Side-chain swaps in a minibinder against a Xenopus crystallin-domain protein

The binder covers a surface made mostly of loops, with a mix of polar, charged and nonpolar side chains, on a beta/gamma crystallin 'Greek key' domain-containing protein from Xenopus. The binder itself is a helical miniprotein of 74 residues.

Target sequence: MSTIELFEFRDMHGDSVSLSADSPDLSLVGFLKRAQSLRVFGEPWIAFTDLRYKGHFVVYKEGSYNSIPSVSRLISSLRIVKGGLYEPKITLYEQANYGGRAQVLQKDADSLKPYGLYKLISSHKVEKGAWVIYEGEFYTGNTMVTIAGDTTADYGKTGWCYKASSVKSIEAIDTYLTVGQS

Starting binder sequence: SLEERVEGMSDQEALEVIKEYLVEKGGDPNSPVLSELAIQYYLHLKLAQEGDTEDLDEVIEDIEEELEEEIARQ

Here is the predicted structure of the unmutated complex.
Amino acid sequence: MSTIELFEFRDMHGDSVSLSADSPDLSLVGFLKRAQSLRVFGEPWIAFTDLRYKGHFVVYKEGSYNSIPSVSRLISSLRIVKGGLYEPKITLYEQANYGGRAQVLQKDADSLKPYGLYKLISSHKVEKGAWVIYEGEFYTGNTMVTIAGDTTADYGKTGWCYKASSVKSIEAIDTYLTVGQS
Amino acid sequence: SLEERVEGMSDQEALEVIKEYLVEKGGDPNSPVLSELAIQYYLHLKLAQEGDTEDLDEVIEDIEEELEEEIARQ
């Protein structure tokens, strides 16, 4: 079983809460923007600074974190990366509902131009790991974080049509800054 | 103030200004912890500019305390 335990103060002190499922809004358990330390058991977790898996994020693999400098008193939502971060795999589709040309990626693409899909992706499926899809080339601009089991059938419904330009797999210990993205 | 200095800047510009500020306070510019503290600082400044934090002074004190601890470990 995969869990994350959030603590009010550094060094695992103070009030705490333990979670075993994705949590889109930590106010529902009284811990919105409260954590200053945490423990992860089992599979990795992604901690987000905004509700509903938005904003700056940090990935925490199994372990104890006496402090969480980039997200101290900022964590607002959490996702489990079921299956872990190993062997990342995503399929990008030109048309909505998984139609048109498809490109499987198992490593970073600093531009989608070599695949002929630059700003043309309209749907995707994540088979393994966690991924960041970027509006600009070379991992710049607005982002979408997506993880194993996610399917996005219609970028038109999320405002992502004609935007995706680069894609990066998420590694444990990575910190991804998404400040300036809503 | 630092808040005024970064107002209107892009995210990257603001982060560089905040990193320079933390280095002036004794932080190691090559430390990953320094970059993480700068991100934390910036995000809380943005919340304060949006009227969404009551605890900015406390957060700044905590960031500076953690910076001092990091300096001591170096």
């Amino acid at each position: 079983m995969s869990t994350i335990e959030l603590f009010e103060f550094r060094d695992m002190h103070g009030d705490s809460v333990s979670l075993s499922a994705d949590s889109p809004d930590l106010s529902l358990v009284g811990f919105l923007k409260r954590a200053q330390s945490l423990r992860v058991f089992g599979e990795p977790w992604i901690a987000f600074t905004d509700l509903r898996y938005k904003g700056h994020f940090v990935v925490y693999k199994e372990g104890s974190y006496n402090s969480i400098p980039s997200v101290s008193r900022l964590i607002s939502s959490l996702r489990i990366v079921k299956g872990g971060l190993y062997e990342p795999k995503i399929t990008l589709y030109e048309q909505a509902n998984y139609g048109g040309r498809a490109q499987v990626l198992q490593k970073d693409a600093d531009s989608l131009k070599p695949y002929g899909l630059y700003k043309l992706i309209s749907s995707h499926k994540v088979e393994k790991g966690a991924w960041v899809i970027y509006e600009g080339e070379f991992y710049t601009g607005n982002t979408m974080v997506t993880i194993a089991g996610d399917t996005t059938a219609d970028y038109g419904k999320t405002g992502w049509c004609y935007k995706a330009s680069s894609v990066k797999s998420i590694e444990a210990i990575d910190t991804y800054l998404t400040v300036g993205q809503s | 103030s630092l808040e005024e200095r970064v107002e209107g800047m892009s995210d990257q510009e603001a982060l560089e200004v905040i990193k320079e500020y933390l280095v002036e306070k004794g932080g190691d510019p090559n430390s990953p912890v320094l970059s993480e503290l700068a991100i934390q600082y910036y995000l809380h400044l943005k919340l304060a500019q949006e009227g969404d934090t009551e605890d900015l002074d406390e957060v700044i004190e905590d960031i500076e305390e953690e910076l001092e601890e990091e300096i001591a470990r170096q």

Every structure and outcome described here comes from prediction, and none has been measured. Each design is made from and compared with the parent, meaning the best binder up to that point. Swaps are always in the binder. The starting sequence, which is the first parent, cannot be placed on the target with confidence.

The E66K design ranks lower than the parent. The swap reverses a charge on binder helix 4, but the placement is uncertain with either residue, so no particular contact can be blamed. Glu66 is kept.

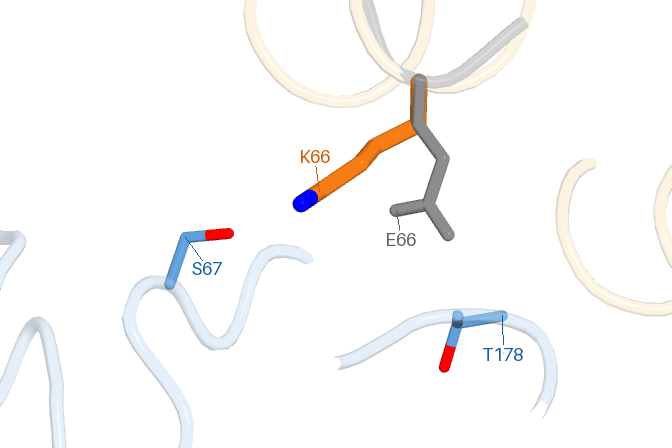
E66K near target Ser67 and Thr178, with the old binder laid onto the new pose, the old side chain in gray, the new one in orange and target residues in blue. Only one of the repeated predictions is pictured each time, with dashes for its possible hydrogen bonds; the text follows the consensus of the predictions, so the two can differ.

With H44T, predicted binding is reduced. A small, beta-branched side chain replaces an imidazole ring on binder helix 3. The binder again lacks a reliable position on the target, leaving no contacts to interpret, and His44 stays.

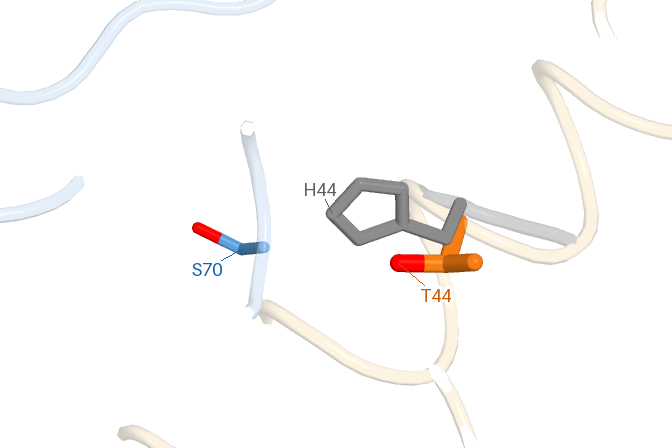
H44T near target Ser70, with the old binder laid onto the new pose.

N30D ranks higher, and the binder now takes up a defined position. Asp30 lies in the binder loop before helix 3 and has no persistent contact with the target, so contacts do not explain the gain. An indirect effect of the added negative charge, perhaps on the loop's conformation, is possible. This design becomes the parent.

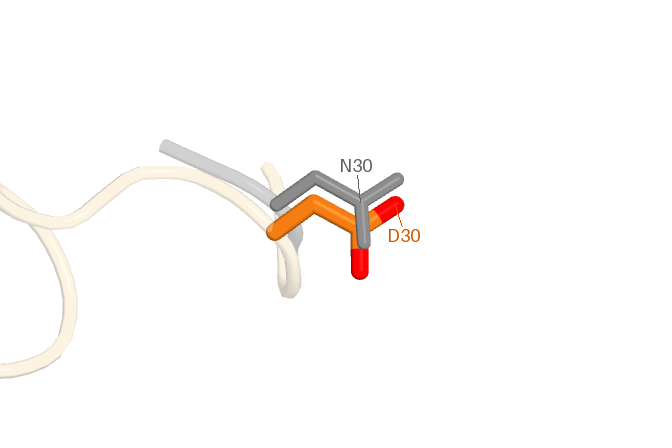
N30D, with no target residue near enough to be drawn.

For Q40N, predicted binding is greatly improved. Gln40, on binder helix 3, hydrogen-bonds to the backbone of target Pro69 and rests against Pro69, Ser70 and Ser72. Asn40 keeps that bond and adds others to the backbone of Ser70 and Ser72, while still lying against Pro69 and Ser70. Asparagine carries the same amide on a chain one methylene shorter, which probably sets it at a better distance from the exposed backbone of this loop, with less flexibility to give up. The swap is carried forward.

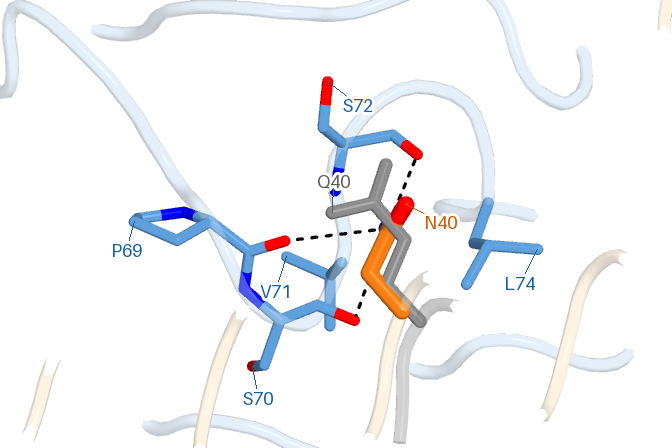
Q40N beside target Pro69, Ser70, Val71, Ser72 and Leu74.

The V33E design is inferior by the score. Val33, early in binder helix 3, only grazes target Pro69, and Glu33 finds no lasting partner. A carboxylate may be a poorer neighbour for the proline ring than a small nonpolar group, although the contact lost is a marginal one. Val33 is retained.

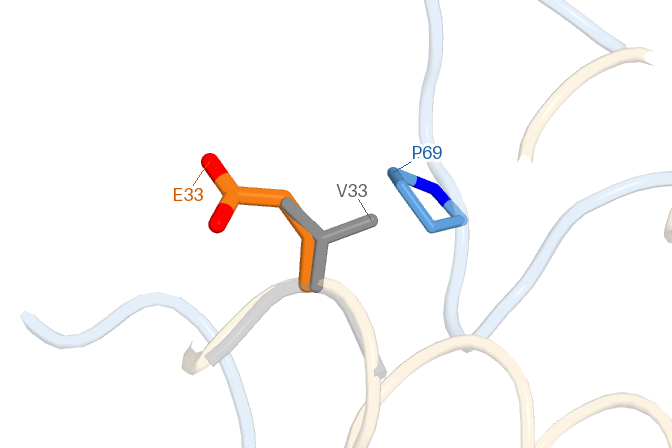
V33E beside target Pro69.

The pair P32Q/E61A is predicted to be advantageous. On binder helix 3, Pro32 has no regular contact with the target, whereas Gln32 just brushes target Thr175. On helix 4, neither Glu61 nor Ala61 engages the target. So faint a new contact explains little, and changes within the binder, such as alanine's preference for helices, may contribute. The gain cannot be assigned to either swap alone. Both pass into the new parent, which now carries N30D/P32Q/Q40N/E61A.

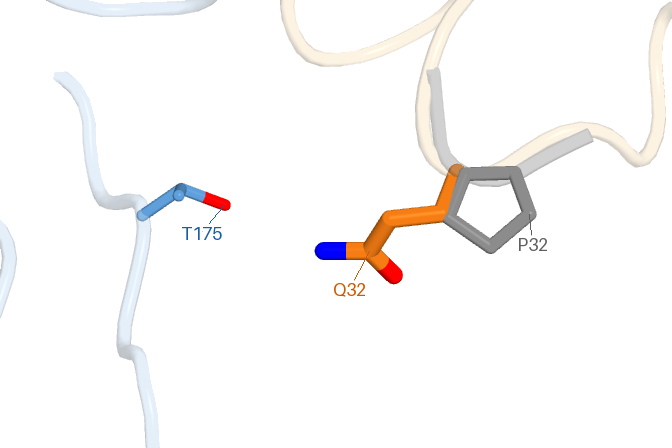
P32Q beside target Thr175.

H44Y ranks far lower. In this parent, binder His44 hydrogen-bonds to the backbone of target Ser72 and lies against Arg73 and Leu74. Tyr44 still meets both residues, but its hydrogen bond goes to the backbone of Arg73 instead. Elsewhere, binder Asn40 loses its bond to target Ser70, and binder Leu47 parts from target Lys33. The longer ring seems to shift the seating of helix 3. Since threonine also fared worse, albeit in a parent of uncertain placement, the position appears to suit histidine's particular size and bonding geometry. His44 remains.

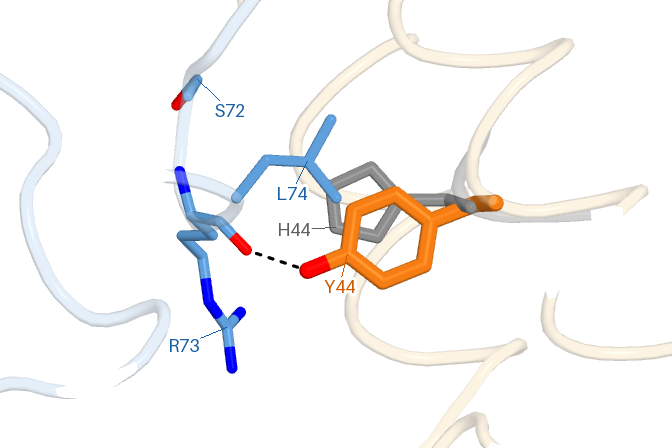
H44Y beside target Ser72, Arg73 and Leu74.

E36F/I39Y is predicted to be severely damaging. In the parent, binder Glu36 sits against target Pro69 and Ser70, and binder Ile39 against target His56 and Ser70. With aromatic rings at both of these helix 3 positions, the complex can no longer be modelled with confidence. Crowding of a close-fitting surface is a plausible cause, but the share of each swap is unknown. Neither is kept.

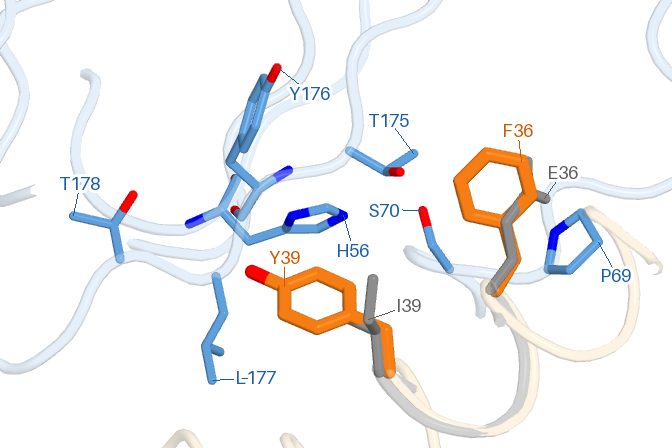
E36F/I39Y laid onto the earlier design's pose, near target His56, Pro69, Ser70 and Thr175 to Thr178.

Predicted binding is reduced by L37F. Leucine and phenylalanine both contact target Pro69 from binder helix 3, but in the new design binder Glu66, on helix 4, no longer reaches that proline. The larger ring may take up room that the two helices otherwise share around it. The parent keeps Leu37.

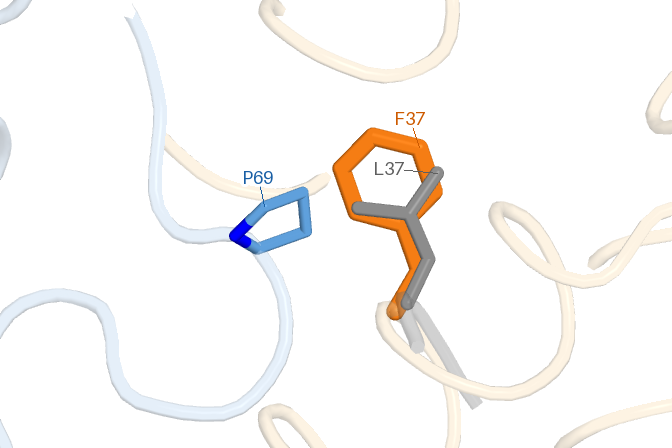
L37F beside target Pro69.

E24S leaves predicted binding essentially unchanged. Position 24 is on binder helix 2, and neither glutamate nor serine makes a sustained contact with the target, which fits the indifference to size and charge. The swap is not adopted.

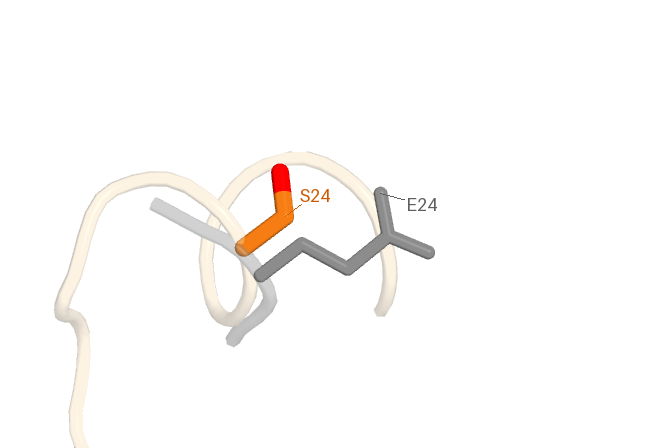
E24S, with no target residue within drawing range.

By the score, I39Q/E58Y is far inferior to the parent. Binder Ile39 packs against target His56 and Ser70, and Gln39 replaces that packing with a hydrogen bond to His56. On helix 4, binder Glu58 lies along target Arg73 and forms a salt bridge with it, whereas Tyr58 keeps the contact but cannot pair with the charge. Either the lost nonpolar fit or the lost ion pair could account for the fall, and the new hydrogen bond evidently does not compensate. Both swaps are dropped.

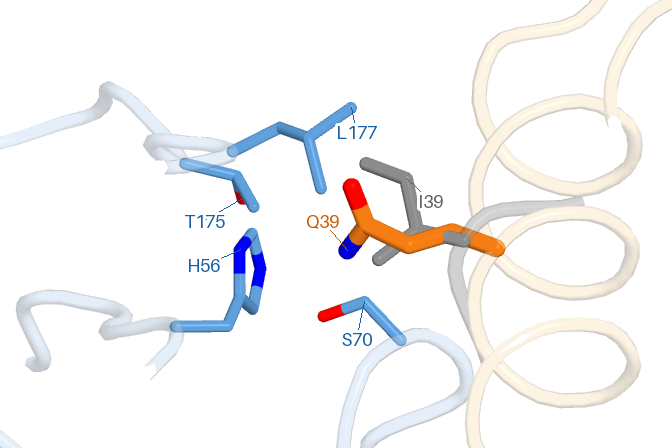
I39Q among target His56, Ser70, Thr175 and Leu177.

The L43A/E65K design ranks much lower. Leu43, on binder helix 3, spans target His56 and Leu74, but the short Ala43 reaches only Leu74. Binder Ile39, a helical turn away, also loses its hold on target His56 and Ser70. On helix 4, the salt bridge from binder Glu65 to target Arg10 gives way to a lysine that places positive charge near the arginine. Thinner packing and charge repulsion are both likely costs, and this design cannot separate them. The parent stands.

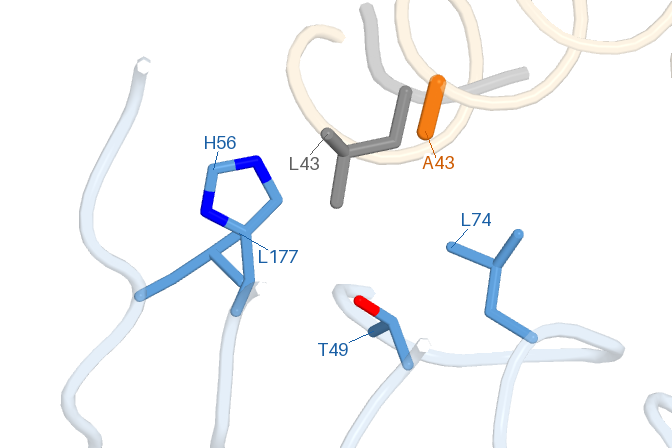
L43A among target Thr49, His56, Leu74 and Leu177.

K46H is predicted to be damaging. Neither lysine nor histidine at this position on binder helix 3 touches the target consistently, so the contacts offer no explanation. Histidine's weaker tendency to form helices may play a part. Lys46 is kept.

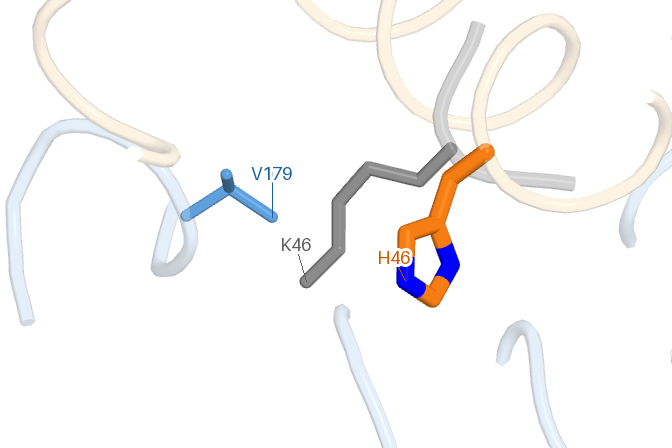
K46H near target Val179.

With D11E, the design ranks about level with the parent. Asp11, on binder helix 2, rests on target Val179, while the longer Glu11 only skims Val179 and Gly180. The charge is conserved, and the exact fit at this outlying contact appears to matter little. Asp11 stays.

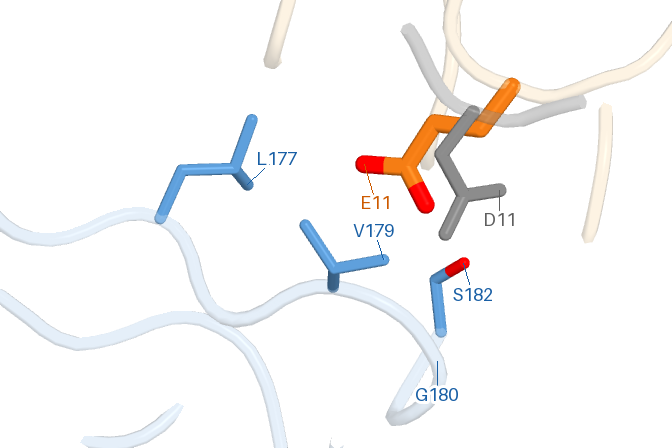
D11E near target Leu177, Val179, Gly180 and Ser182.

Predicted binding is about the same after E20Q. The swap removes a negative charge from binder helix 2 while preserving side-chain length, and neither residue has a stable partner on the target. It is not carried forward.

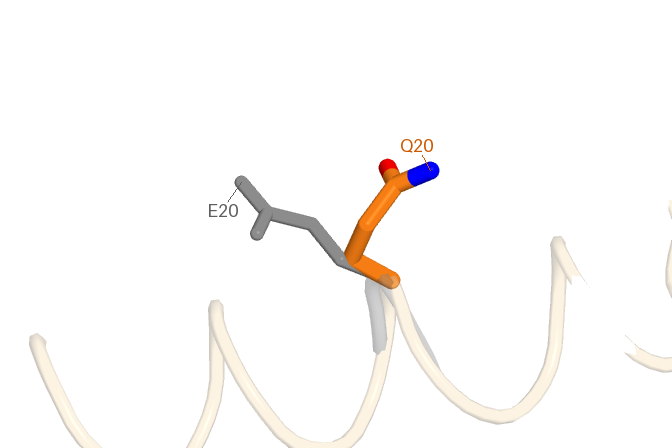
E20Q, with no target residue close enough to appear.

E54D is predicted to be tolerated, without a clear gain. It shortens an acidic side chain in the binder loop between helices 3 and 4, which makes no regular contact with the target in either form. The parent is left as it is.

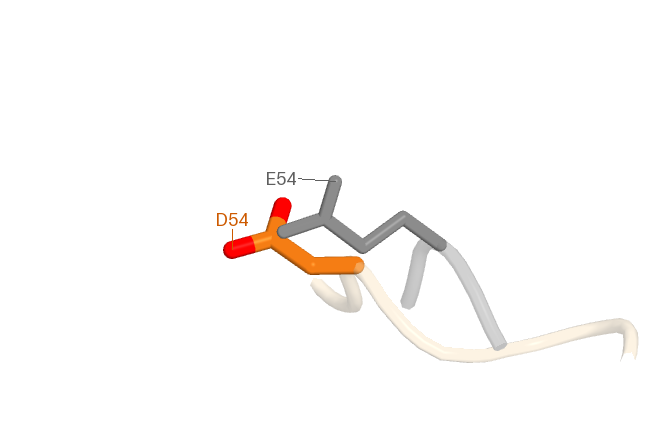
E54D, with no target residue near enough to be shown.

The best design overall is N30D/P32Q/Q40N/E61A. It ranks far higher than the starting binder, and its interface is predicted with confidence.

Final binder sequence: SLEERVEGMSDQEALEVIKEYLVEKGGDPDSQVLSELAINYYLHLKLAQEGDTEDLDEVIADIEEELEEEIARQ

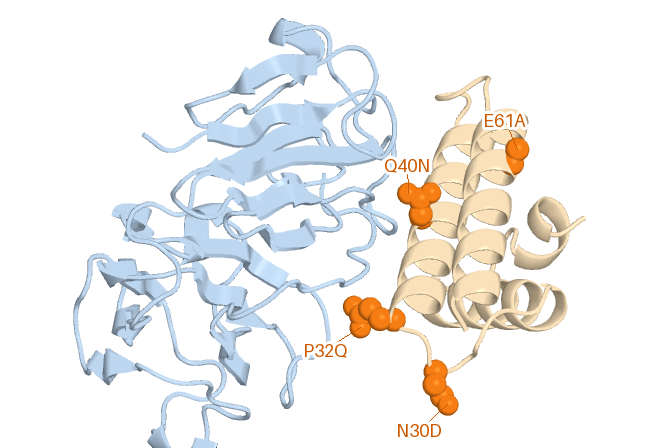
The whole final complex, with the target in pale blue, the binder in pale orange and the side chains that differ from the start as orange spheres.

Against this target, the predictions favor a helix fitted closely to the loop from Pro69 to Leu74. At binder position 40 they favor a short amide, asparagine, that bonds to the backbone of target Pro69, Ser70 and Ser72, and at position 44 a histidine that bonds to the backbone of Ser72 and lies against Arg73 and Leu74. Aliphatic side chains surround these polar anchors, with binder Leu37 on target Pro69, Ile39 on His56 and Ser70, Leu43 on His56 and Leu74, and Leu47 on Lys33. Binder Glu36 adds packing against target Pro69 and Ser70. The evidence for positions 36, 39 and 43 comes from paired swaps, and position 47 was not varied.

The predictions also favor an acidic face on helix 4, where binder Glu58 and Asp62 pair with target Arg73, and binder Glu65, Glu66 and Glu69 with target Arg10. Glu66 also hydrogen-bonds to target Ser67. Most of this support comes from the modelled contacts and paired swaps. Away from the main contacts, the binder ranks higher with Asp30 and with Gln32 and Ala61 together, for reasons that remain unclear, while positions 11, 20, 24 and 54 accept the swaps tried.

The changes to avoid, as far as the predictions show, are larger aromatic rings on the contact face of helix 3, lysine or tyrosine in place of the acids that meet the target's arginines, and designs that give up aliphatic packing against target His56. Glutamate at binder position 33, threonine at 44 and histidine at 46 are also disfavored.